Designing a minibinder against a winged helix-turn-helix protein

The target, a winged helix-turn-helix domain-containing protein from Muribaculum intestinale, had this sequence: MVPIFTKFFYPVLKFLESGTVQNLKSAVLYVSDYFNLSDEDCQEKIKSGRATKVYDRVQWTMTYLKAAGLIISPKRGRYVITSKGKEVLNSDVTELNQKDLCKVSPEFEDFFHGKN

The starting design, an 87-residue helical minibinder, was: MKKEIKKLFKLIDKEYKELEKQKEAMGEDLEVLSDIMNYFKGFVKGLIGVDDEYLVNDLKDARVKSGSSEEFKEKIIELIEEVKKES

The predicted pose of the binder on its target:
């Protein structure tokens, strides 16, 4: 079963821990192994059929981590961890949720609750 | 071109009106947003003449950072200009 969206935050950030530039396909492969997903899980599509659930949730995760300042995108479809992202990983956490992102990023809290 | 962007902007206005009614941004809403961004991709690729794997992600980024339909339209114009410049 493909995990819920927020379960992707930690393993995607962990995948980027090395500080090298990575793409979405590599992140999908990493999290598929992290969650021990079956071939059937990896092929499960969103309602419209336009993307797999895993790929779609990795895309949203990159968007949210970027909005929180934990990663940046140096080029379209490319991602790299920031020093702030590394600090989060150094704190012995093994899970992240939306509240955790709000705590580390006032900017994320503003975007998530819409414009004020 | 003018007709296509006008139609896209009308759909963007409609999407923001629907979200105001619901006032929710939960995980289920993200899958709906994904379907909407994939639908908008169809118009954007027609405007720039390029269909790459990154367009949906660019739209998701723009959408998350836009508190109003006006902001989102501005970011879409910027996206079109950037992609044309790279091609």
């Amino acid at each position: 079963m493909v995990p819920i969206f927020t379960k992707f935050f930690y393993p995607v950030l962990k995948f980027l821990e090395s500080g090298t530039v990575q793409n979405l396909k590599s992140a999908v492969l990493y999290v598929s192994d992290y969650f021990n997903l079956s071939d059937e899980d990896c092929q499960e599509k969103i309602k419209s059929g336009r993307a797999t659930k895993v790929y779609d949730r990795v895309q949203w995760t990159m968007t949210y981590l970027k909005a929180a300042g934990l990663i940046i995108s140096p080029k379209r479809g490319r991602y790299v961890i920031t020093s702030k992202g590394k600090e989060v990983l150094n704190s012995d956490v093994t899970e992240l949720n939306q509240k955790d992102l709000c705590k580390v990023s006032p900017e994320f809290e503003d975007f998530f609750h819409g414009k004020n | 071109m003018k007709k296509e962007i006008k139609k896209l902007f009308k759909l963007i206005d409609k999407e923001y009106k629907e979200l105001e009614k619901q006032k929710e941004a939960m995980g289920e809403d993200l899958e709906v947003l994904s379907d909407i961004m994939n639908y908008f991709k169809g118009f954007v690729k027609g405007l720039i003449g390029v269909d790459d794997e990154y367009l949906v992600n660019d739209l998701k980024d723009a959408r998350v950072k836009s508190g109003s339909s006006e902001e989102f339209k501005e970011k879409i114009i910027e996206l079109i200009e950037e992609v044309k410049k790279e091609s």

The binder met the target mainly through its second and third helices. On the target side, they covered a helical surface bearing Asp56, Gln59, Trp60, Thr63 and Lys66, flanked by loops carrying Ile46, Ser48 and Arg50 on one stretch and Arg76, Gly77 and Tyr79 on another. All structures and effects on binding described here were computed, and none was checked by experiment.

Each trial made one or more swaps in the baseline, the best design up to that point. Swapped residues always belong to the binder, and the partners they touch belong to the target.

1. Gly42, in helix 2, was swapped to Asp. The glycine had made no steady contact with the target. The swap was predicted to be harmless but no improvement, and the baseline stood. Asp42 did form a salt bridge with target Arg50. Exposed charge pairs often give up about as much in contact with water as they gain from each other, which may have happened here.

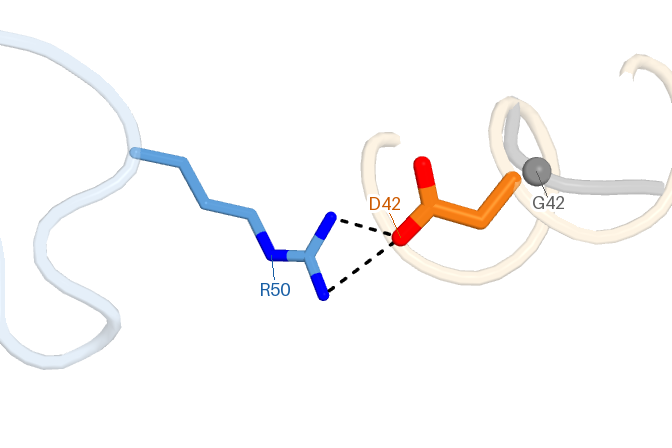
Gly42 to Asp beside target Arg50, with the old side chain in gray, the new one in orange and the target in blue. The close-ups each come from a single predicted structure, whose polar contacts are dashed; some don't hold up in repeat predictions, and the text doesn't count them.

2. This trial combined Lys60 to Glu, Asp61 to Ser and Glu86 to Ala. In helix 3, Lys60 had formed a salt bridge with target Asp56, hydrogen-bonded to Gln59 and lain against Trp60, while Asp61 had bonded to Thr63 and paired with Lys66. Glu86, in helix 4, had only grazed Arg76. The predicted effect was strongly negative, and the swaps were dropped. No reliable binding arrangement emerged. Placing an acid near Asp56 while removing the partner of Lys66 plausibly spoiled the charge match.

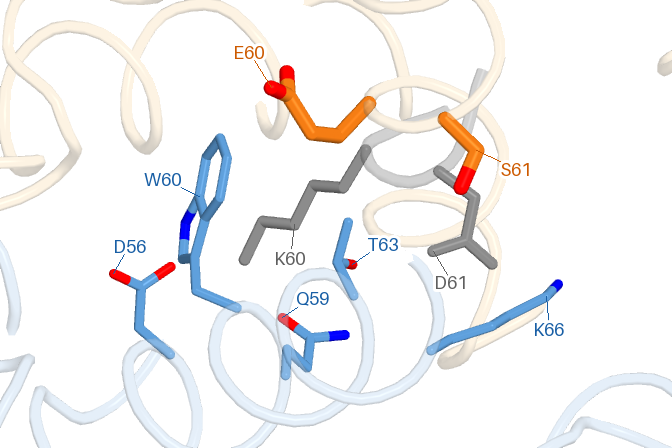
Lys60 to Glu and Asp61 to Ser, with target Asp56, Gln59, Trp60, Thr63 and Lys66.

3. The swaps were Asn57 to Ile, Lys60 to Gln and Val83 to Glu. Asn57, in helix 3, had hydrogen-bonded to target Tyr79, Lys60 had engaged Asp56, Gln59 and Trp60, and Val83, in helix 4, had brushed Arg76. The variant underperformed in silico and was set aside. Ile57 touched Leu24, Glu83 paired with Arg76, and Gln60 rested on Trp60 and Thr63. The lost polar bonds at binder positions 57 and 60 may have outweighed these gains.

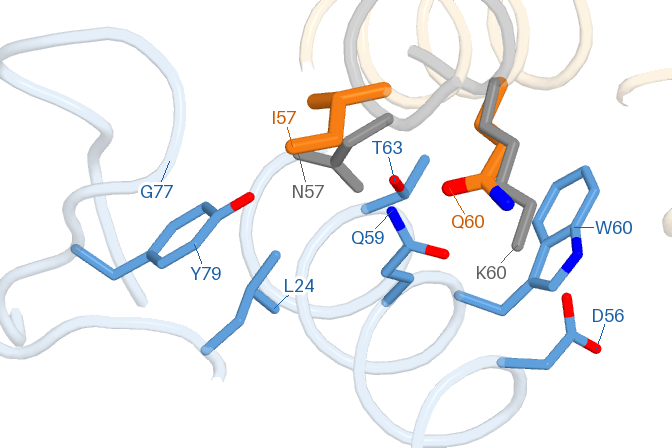
Lys60 to Gln and Asn57 to Ile, with target Leu24, Asp56, Gln59, Trp60, Thr63 and Tyr79.

4. Leu33 to Asn and Ser34 to Pro, in helix 2, came with Glu53 to Ile in a loop. Leu33 had leaned on target Trp60, Ser34 had hydrogen-bonded to Asp56 and Trp60, and Glu53 had barely reached Tyr55 and Gln59. The calculation heavily disfavored the set, which was discarded. The binder found no dependable position on the target. Proline disrupts helices and asparagine is a poor partner for an aromatic face, so either could have undone the grip on Trp60.

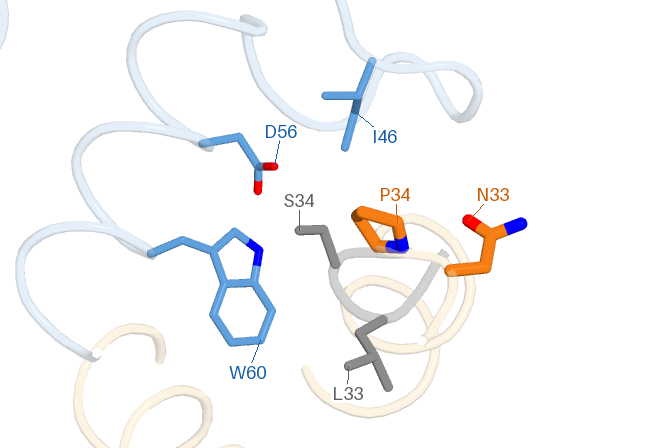
Ser34 to Pro and Leu33 to Asn, laid onto the baseline's pose near target Ile46, Asp56 and Trp60.

5. Met26, a loop residue with no steady target contact, was swapped to Glu. Predicted affinity was higher, and this became the baseline. Glu26 had no steady partner either, so its own contacts did not explain the gain. Elsewhere, binder Asp35 added a bond to the backbone of target Ser48, binder Met37 reached Trp60 as Val64 left it, and binder Asn57 switched from Tyr79 to Gln59. The benefit may have been indirect, through a small change in how the helices sat.

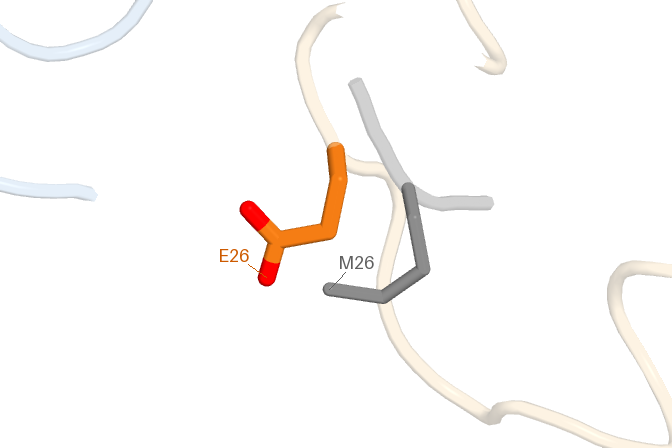
Met26 to Glu, with no target residue close enough to be drawn.

6. Leu30 to Phe, Asn38 to Tyr and Tyr54 to Phe were tried together. In helix 2, Leu30 had nestled against target Phe5, Trp60 and Tyr64, and Asn38 had touched Arg50. Tyr54, in helix 3, had lain on Arg76 and Gly77. The predicted effect was neutral, leaving the baseline in place. Phe30 kept the same neighbors but lost a backbone bond to Trp60, while Tyr38 spread over Ile46, Arg50 and Ala51. Phe54 preserved the tyrosine's contacts, suggesting that the hydroxyl was dispensable.

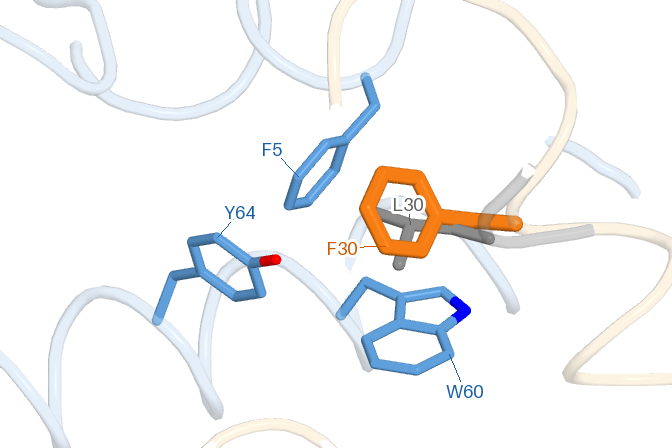
Leu30 to Phe, with target Phe5, Trp60 and Tyr64.

7. Asp35 to Pro was paired with Tyr54 to Leu. Asp35, in helix 2, had hydrogen-bonded to target Ser48, and Tyr54 had covered Arg76 and Gly77. Predicted affinity was much lower, and neither swap was kept. The binder shifted: Pro35 held nothing, Leu54 lost Gly77, binder Ser34 lost its bonds to Asp56 and Trp60, and binder Lys60 came close to the like-charged Arg50. A proline distorting helix 2 was a likely cause, though the missing ring may also have mattered.

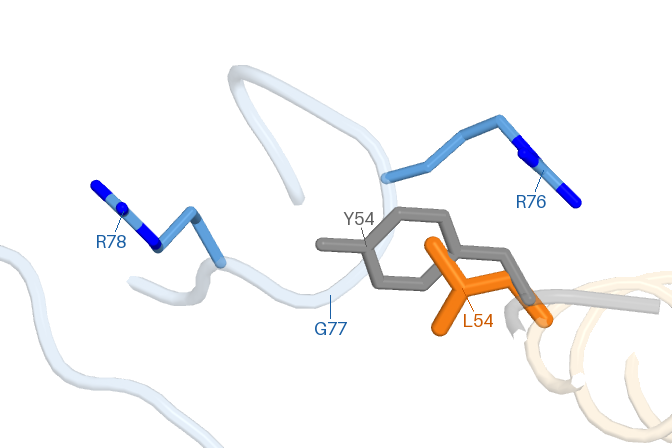
Tyr54 to Leu, with target Arg76, Gly77 and Arg78.

8. This trial joined Leu30 to Phe, Asp52 to Glu and Asn57 to Ser. Leu30 had sat among target Phe5, Trp60 and Tyr64, the loop residue Asp52 had formed a salt bridge with Arg76, and Asn57 had bonded to Gln59. The variant underperformed by a wide margin in silico and was dropped. Phe30 kept only Phe5, Glu52 had no steady partner, and Ser57 merely grazed Lys66. Since Phe30 had been tolerated in trial 6, the longer acid at position 52 was a reasonable suspect, although it was not tested alone.

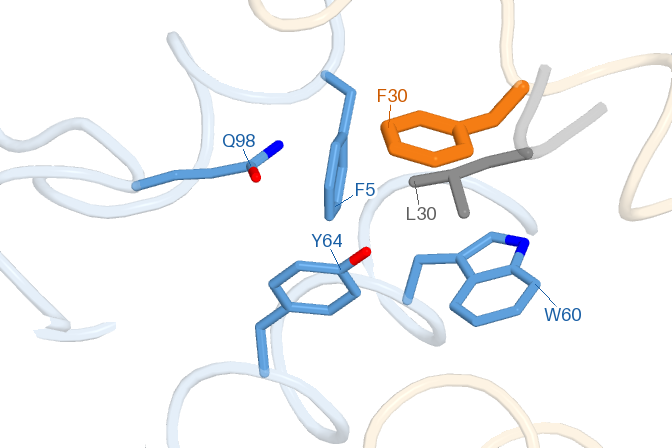
Leu30 to Phe, with target Phe5, Trp60, Tyr64 and Gln98.

9. Asp35 and Asn57, which had hydrogen-bonded to target Ser48 and Gln59 respectively, were each swapped to Ser. Predicted affinity was essentially unchanged, and the baseline stayed. Ser57 kept the bond to Gln59, whereas Ser35 only skimmed Lys47 and Ser48. The bonds to Ser48 therefore looked expendable, and Ser57 seemed unlikely to have caused the drop in trial 8 by itself.

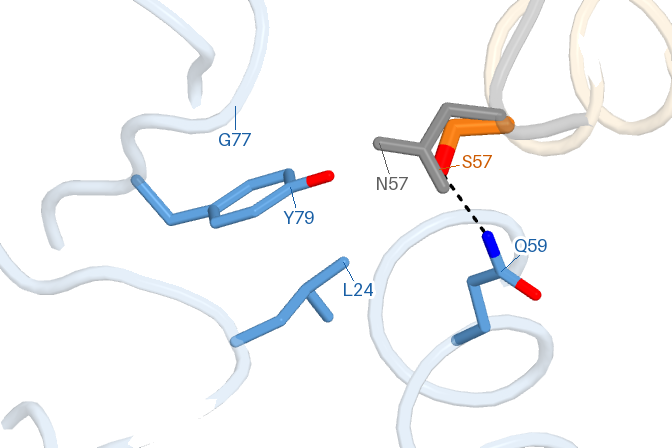
Asn57 to Ser, with target Leu24, Gln59, Gly77 and Tyr79.

10. Lys60 was swapped to Arg. The lysine had paired with target Asp56, bonded to Gln59 and lain along Trp60 and Thr63. The swap was predicted to be harmful, so lysine remained. Arg60 kept the salt bridge and hydrogen bond but lost Thr63. Binder Asp61 also lost its bond to Thr63, and binder Asp35 loosened from Ser48. Positive charge alone was apparently not enough, perhaps because arginine's broad tip fitted less well than the slimmer lysine.

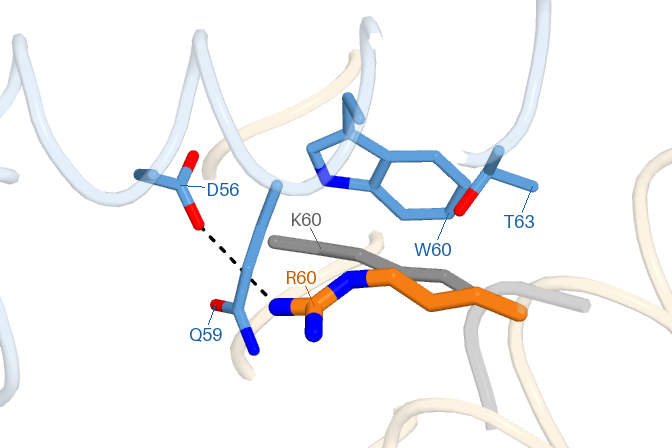
Lys60 to Arg, with target Asp56, Gln59, Trp60 and Thr63.

11. The swaps were Asn38 to Tyr, Asn57 to Ser and Arg63 to Tyr. Asn38 had touched target Arg50, Asn57 had bonded to Gln59, and Arg63, in helix 3, had hardly reached Trp60. The calculation favored the combination, and all three entered the baseline. Tyr38 covered Arg50 and Ala51, Ser57 rested against Gln59, and Tyr63 met Phe111, as did binder Lys23 and Val64. Broader nonpolar contact may have helped. Tyr38 and Ser57 had each appeared in neutral variants, which hinted at Tyr63 without isolating it.

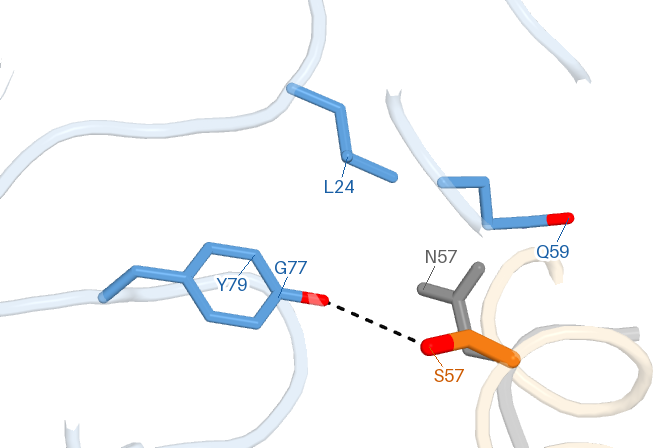
Asn57 to Ser, with target Leu24, Gln59, Gly77 and Tyr79.

12. Gly42 to Asp was tried on the new baseline, where the glycine still had no steady partner. The predicted effect was negligible, and the swap was not kept. Asp42 again paired with target Arg50, while binder Tyr63 lost Phe111. As in trial 1, the added salt bridge seemed to bring no net benefit.

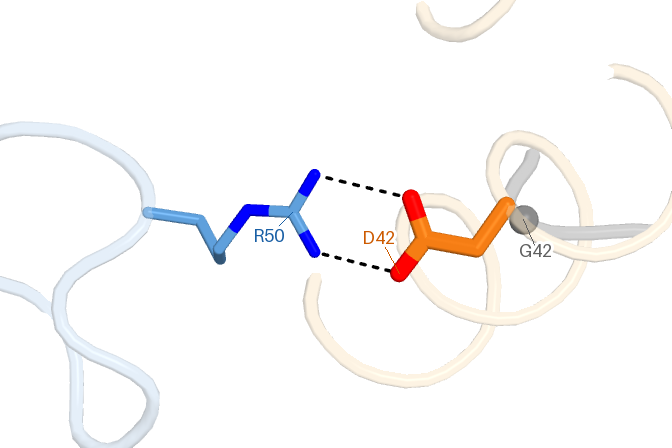
Gly42 to Asp, with target Arg50.

13. Lys23 to Glu accompanied Glu31 to Ile. Lys23, in helix 1, had touched target Phe111 and bonded to its backbone. Glu31, in helix 2, had lain on Ile46 and formed salt bridges with Lys53 and Arg57. The variant matched the baseline in silico and did not replace it. Glu23 bonded through its backbone to Asn116, and Ile31 rested on Ile46 and Lys53. The lost salt bridges were either worth little or offset by other changes.

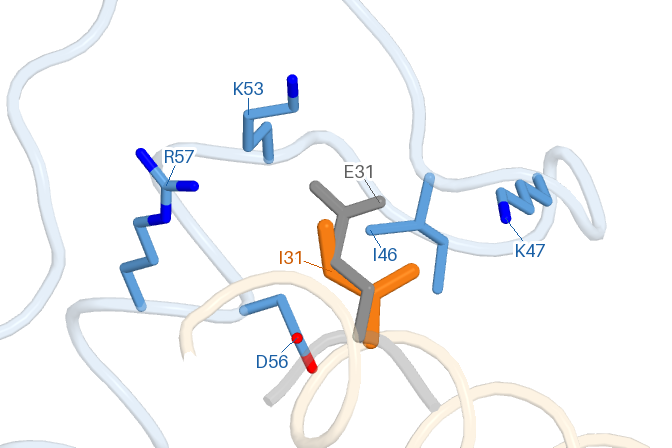
Glu31 to Ile, with target Ile46, Lys47, Lys53, Asp56 and Arg57.

14. Val64, which had touched target Thr63 and Phe111 from helix 3, was swapped to Ile. The calculation showed no clear preference, so valine stayed. Ile64 reached Trp60, Thr63, Tyr64 and Phe112, but binder Lys23 and Tyr63 lost their packing on Phe111. The extra bulk may have traded contacts without improving the overall fit.

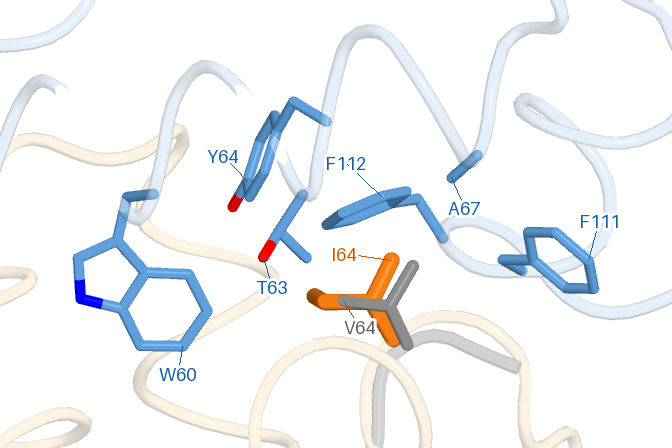
Val64 to Ile, with target Trp60, Thr63, Tyr64, Ala67, Phe111 and Phe112.

15. Ser34 to Phe was combined with Lys60 to Ala. Ser34 had hydrogen-bonded to target Asp56 and Trp60, and Lys60 had held Asp56, Gln59 and Trp60. Predicted affinity was lower, and the pair was dropped. Phe34 pressed against Phe5, Asp56 and Trp60, and Ala60 touched Trp60 and Thr63. Both polar partners of Asp56 were gone, and covering a charged group with nonpolar side chains was probably costly.

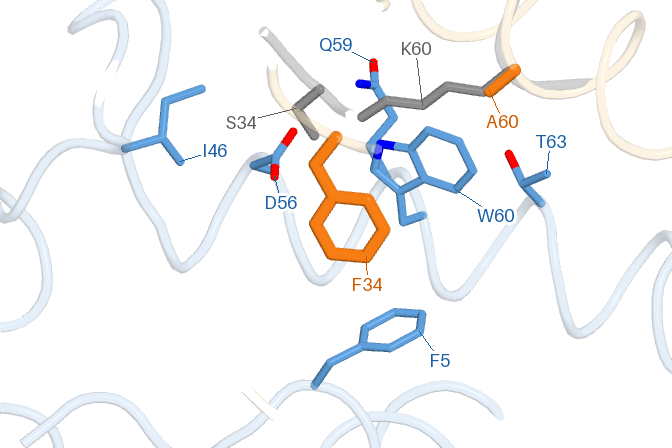
Ser34 to Phe and Lys60 to Ala, with target Phe5, Ile46, Asp56, Gln59, Trp60 and Thr63.

16. Asp35 to Tyr was made alongside Asp58 to Thr. Asp35 had bonded to target Ser48, and Asp58, in helix 3, had formed a salt bridge with Arg76. The swaps were predicted to be very harmful and were discarded. No trustworthy complex was obtained. Because serine had been tolerated at position 35, tyrosine's bulk or the lost bridge to Arg76 was a likelier cause than the missing bond to Ser48.

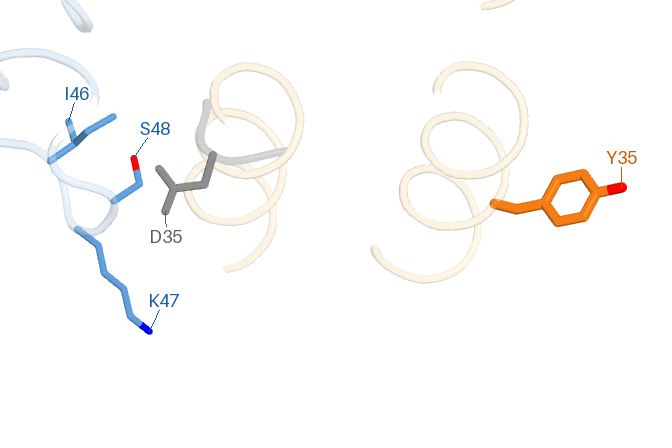
Asp35 to Tyr, laid onto the baseline's pose near target Ile46, Lys47 and Ser48.

17. Leu30 to Ile came with Val64 to Leu. Leu30 had rested on target Phe5 and Trp60, and Val64 on Thr63 and Phe111. The variant outperformed the baseline in silico, and both swaps were kept. Ile30 retained the same partners, while Leu64 lay across Thr63, Tyr64 and Ala67. Binder Tyr63 moved from Phe111 to Trp60, and binder Lys65 gained Ala67 and Phe111. Leucine's shape may have suited this patch better than isoleucine's did in trial 14, but Ile30 could share the credit.

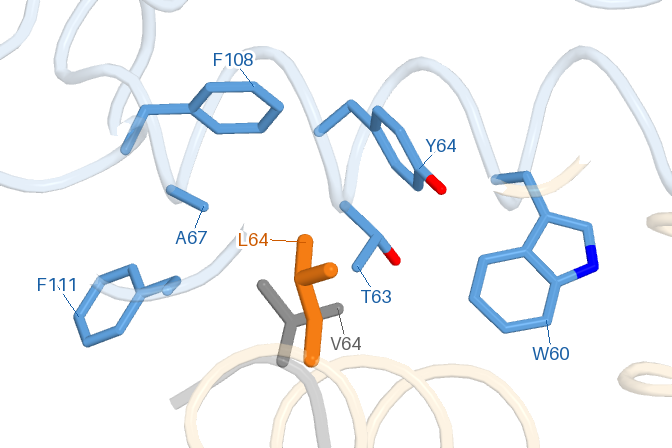
Val64 to Leu, with target Trp60, Thr63, Tyr64, Ala67, Phe108 and Phe111.

The design from trial 17 was the best overall, with a confidently modeled interface and a predicted ranking far above the start. It carried Met26 to Glu, Leu30 to Ile, Asn38 to Tyr, Asn57 to Ser, Arg63 to Tyr and Val64 to Leu. In this model, Glu26 reached target Gln98 and His113.

Its sequence was: MKKEIKKLFKLIDKEYKELEKQKEAEGEDIEVLSDIMYYFKGFVKGLIGVDDEYLVSDLKDAYLKSGSSEEFKEKIIELIEEVKKES

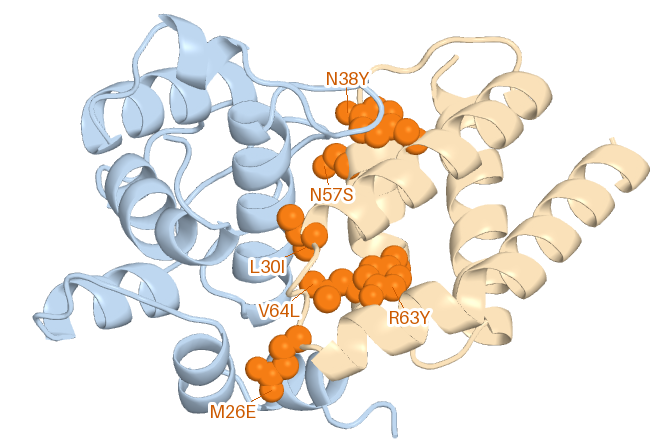
The final complex, with the target in pale blue, the binder in pale orange and the side chains that differ from the start as orange spheres.

The predictions favored a binder that surrounded target Trp60 and the nearby patch of Phe5, Tyr64 and Ala67 with nonpolar side chains, here Ile30, Leu33, Tyr63 and Leu64. Beside that core, they favored small, polar Ser34 and specifically lysine at position 60 for target Asp56, with Asp61 facing Thr63 and Lys66. Target Arg76 appeared best served by the short acids Asp52 and Asp58 and an aromatic ring at position 54, though these were only changed alongside other swaps. Glutamate was preferred to methionine at position 26, and Tyr38 and Ser57 suited Arg50 and Gln59 as part of a favored set. An extra salt bridge to Arg50 brought no predicted gain. The designs to avoid, by these predictions, were those that put proline in helix 2, replaced Lys60, stripped Asp56 or Arg76 of close polar partners, or possibly crowded position 35.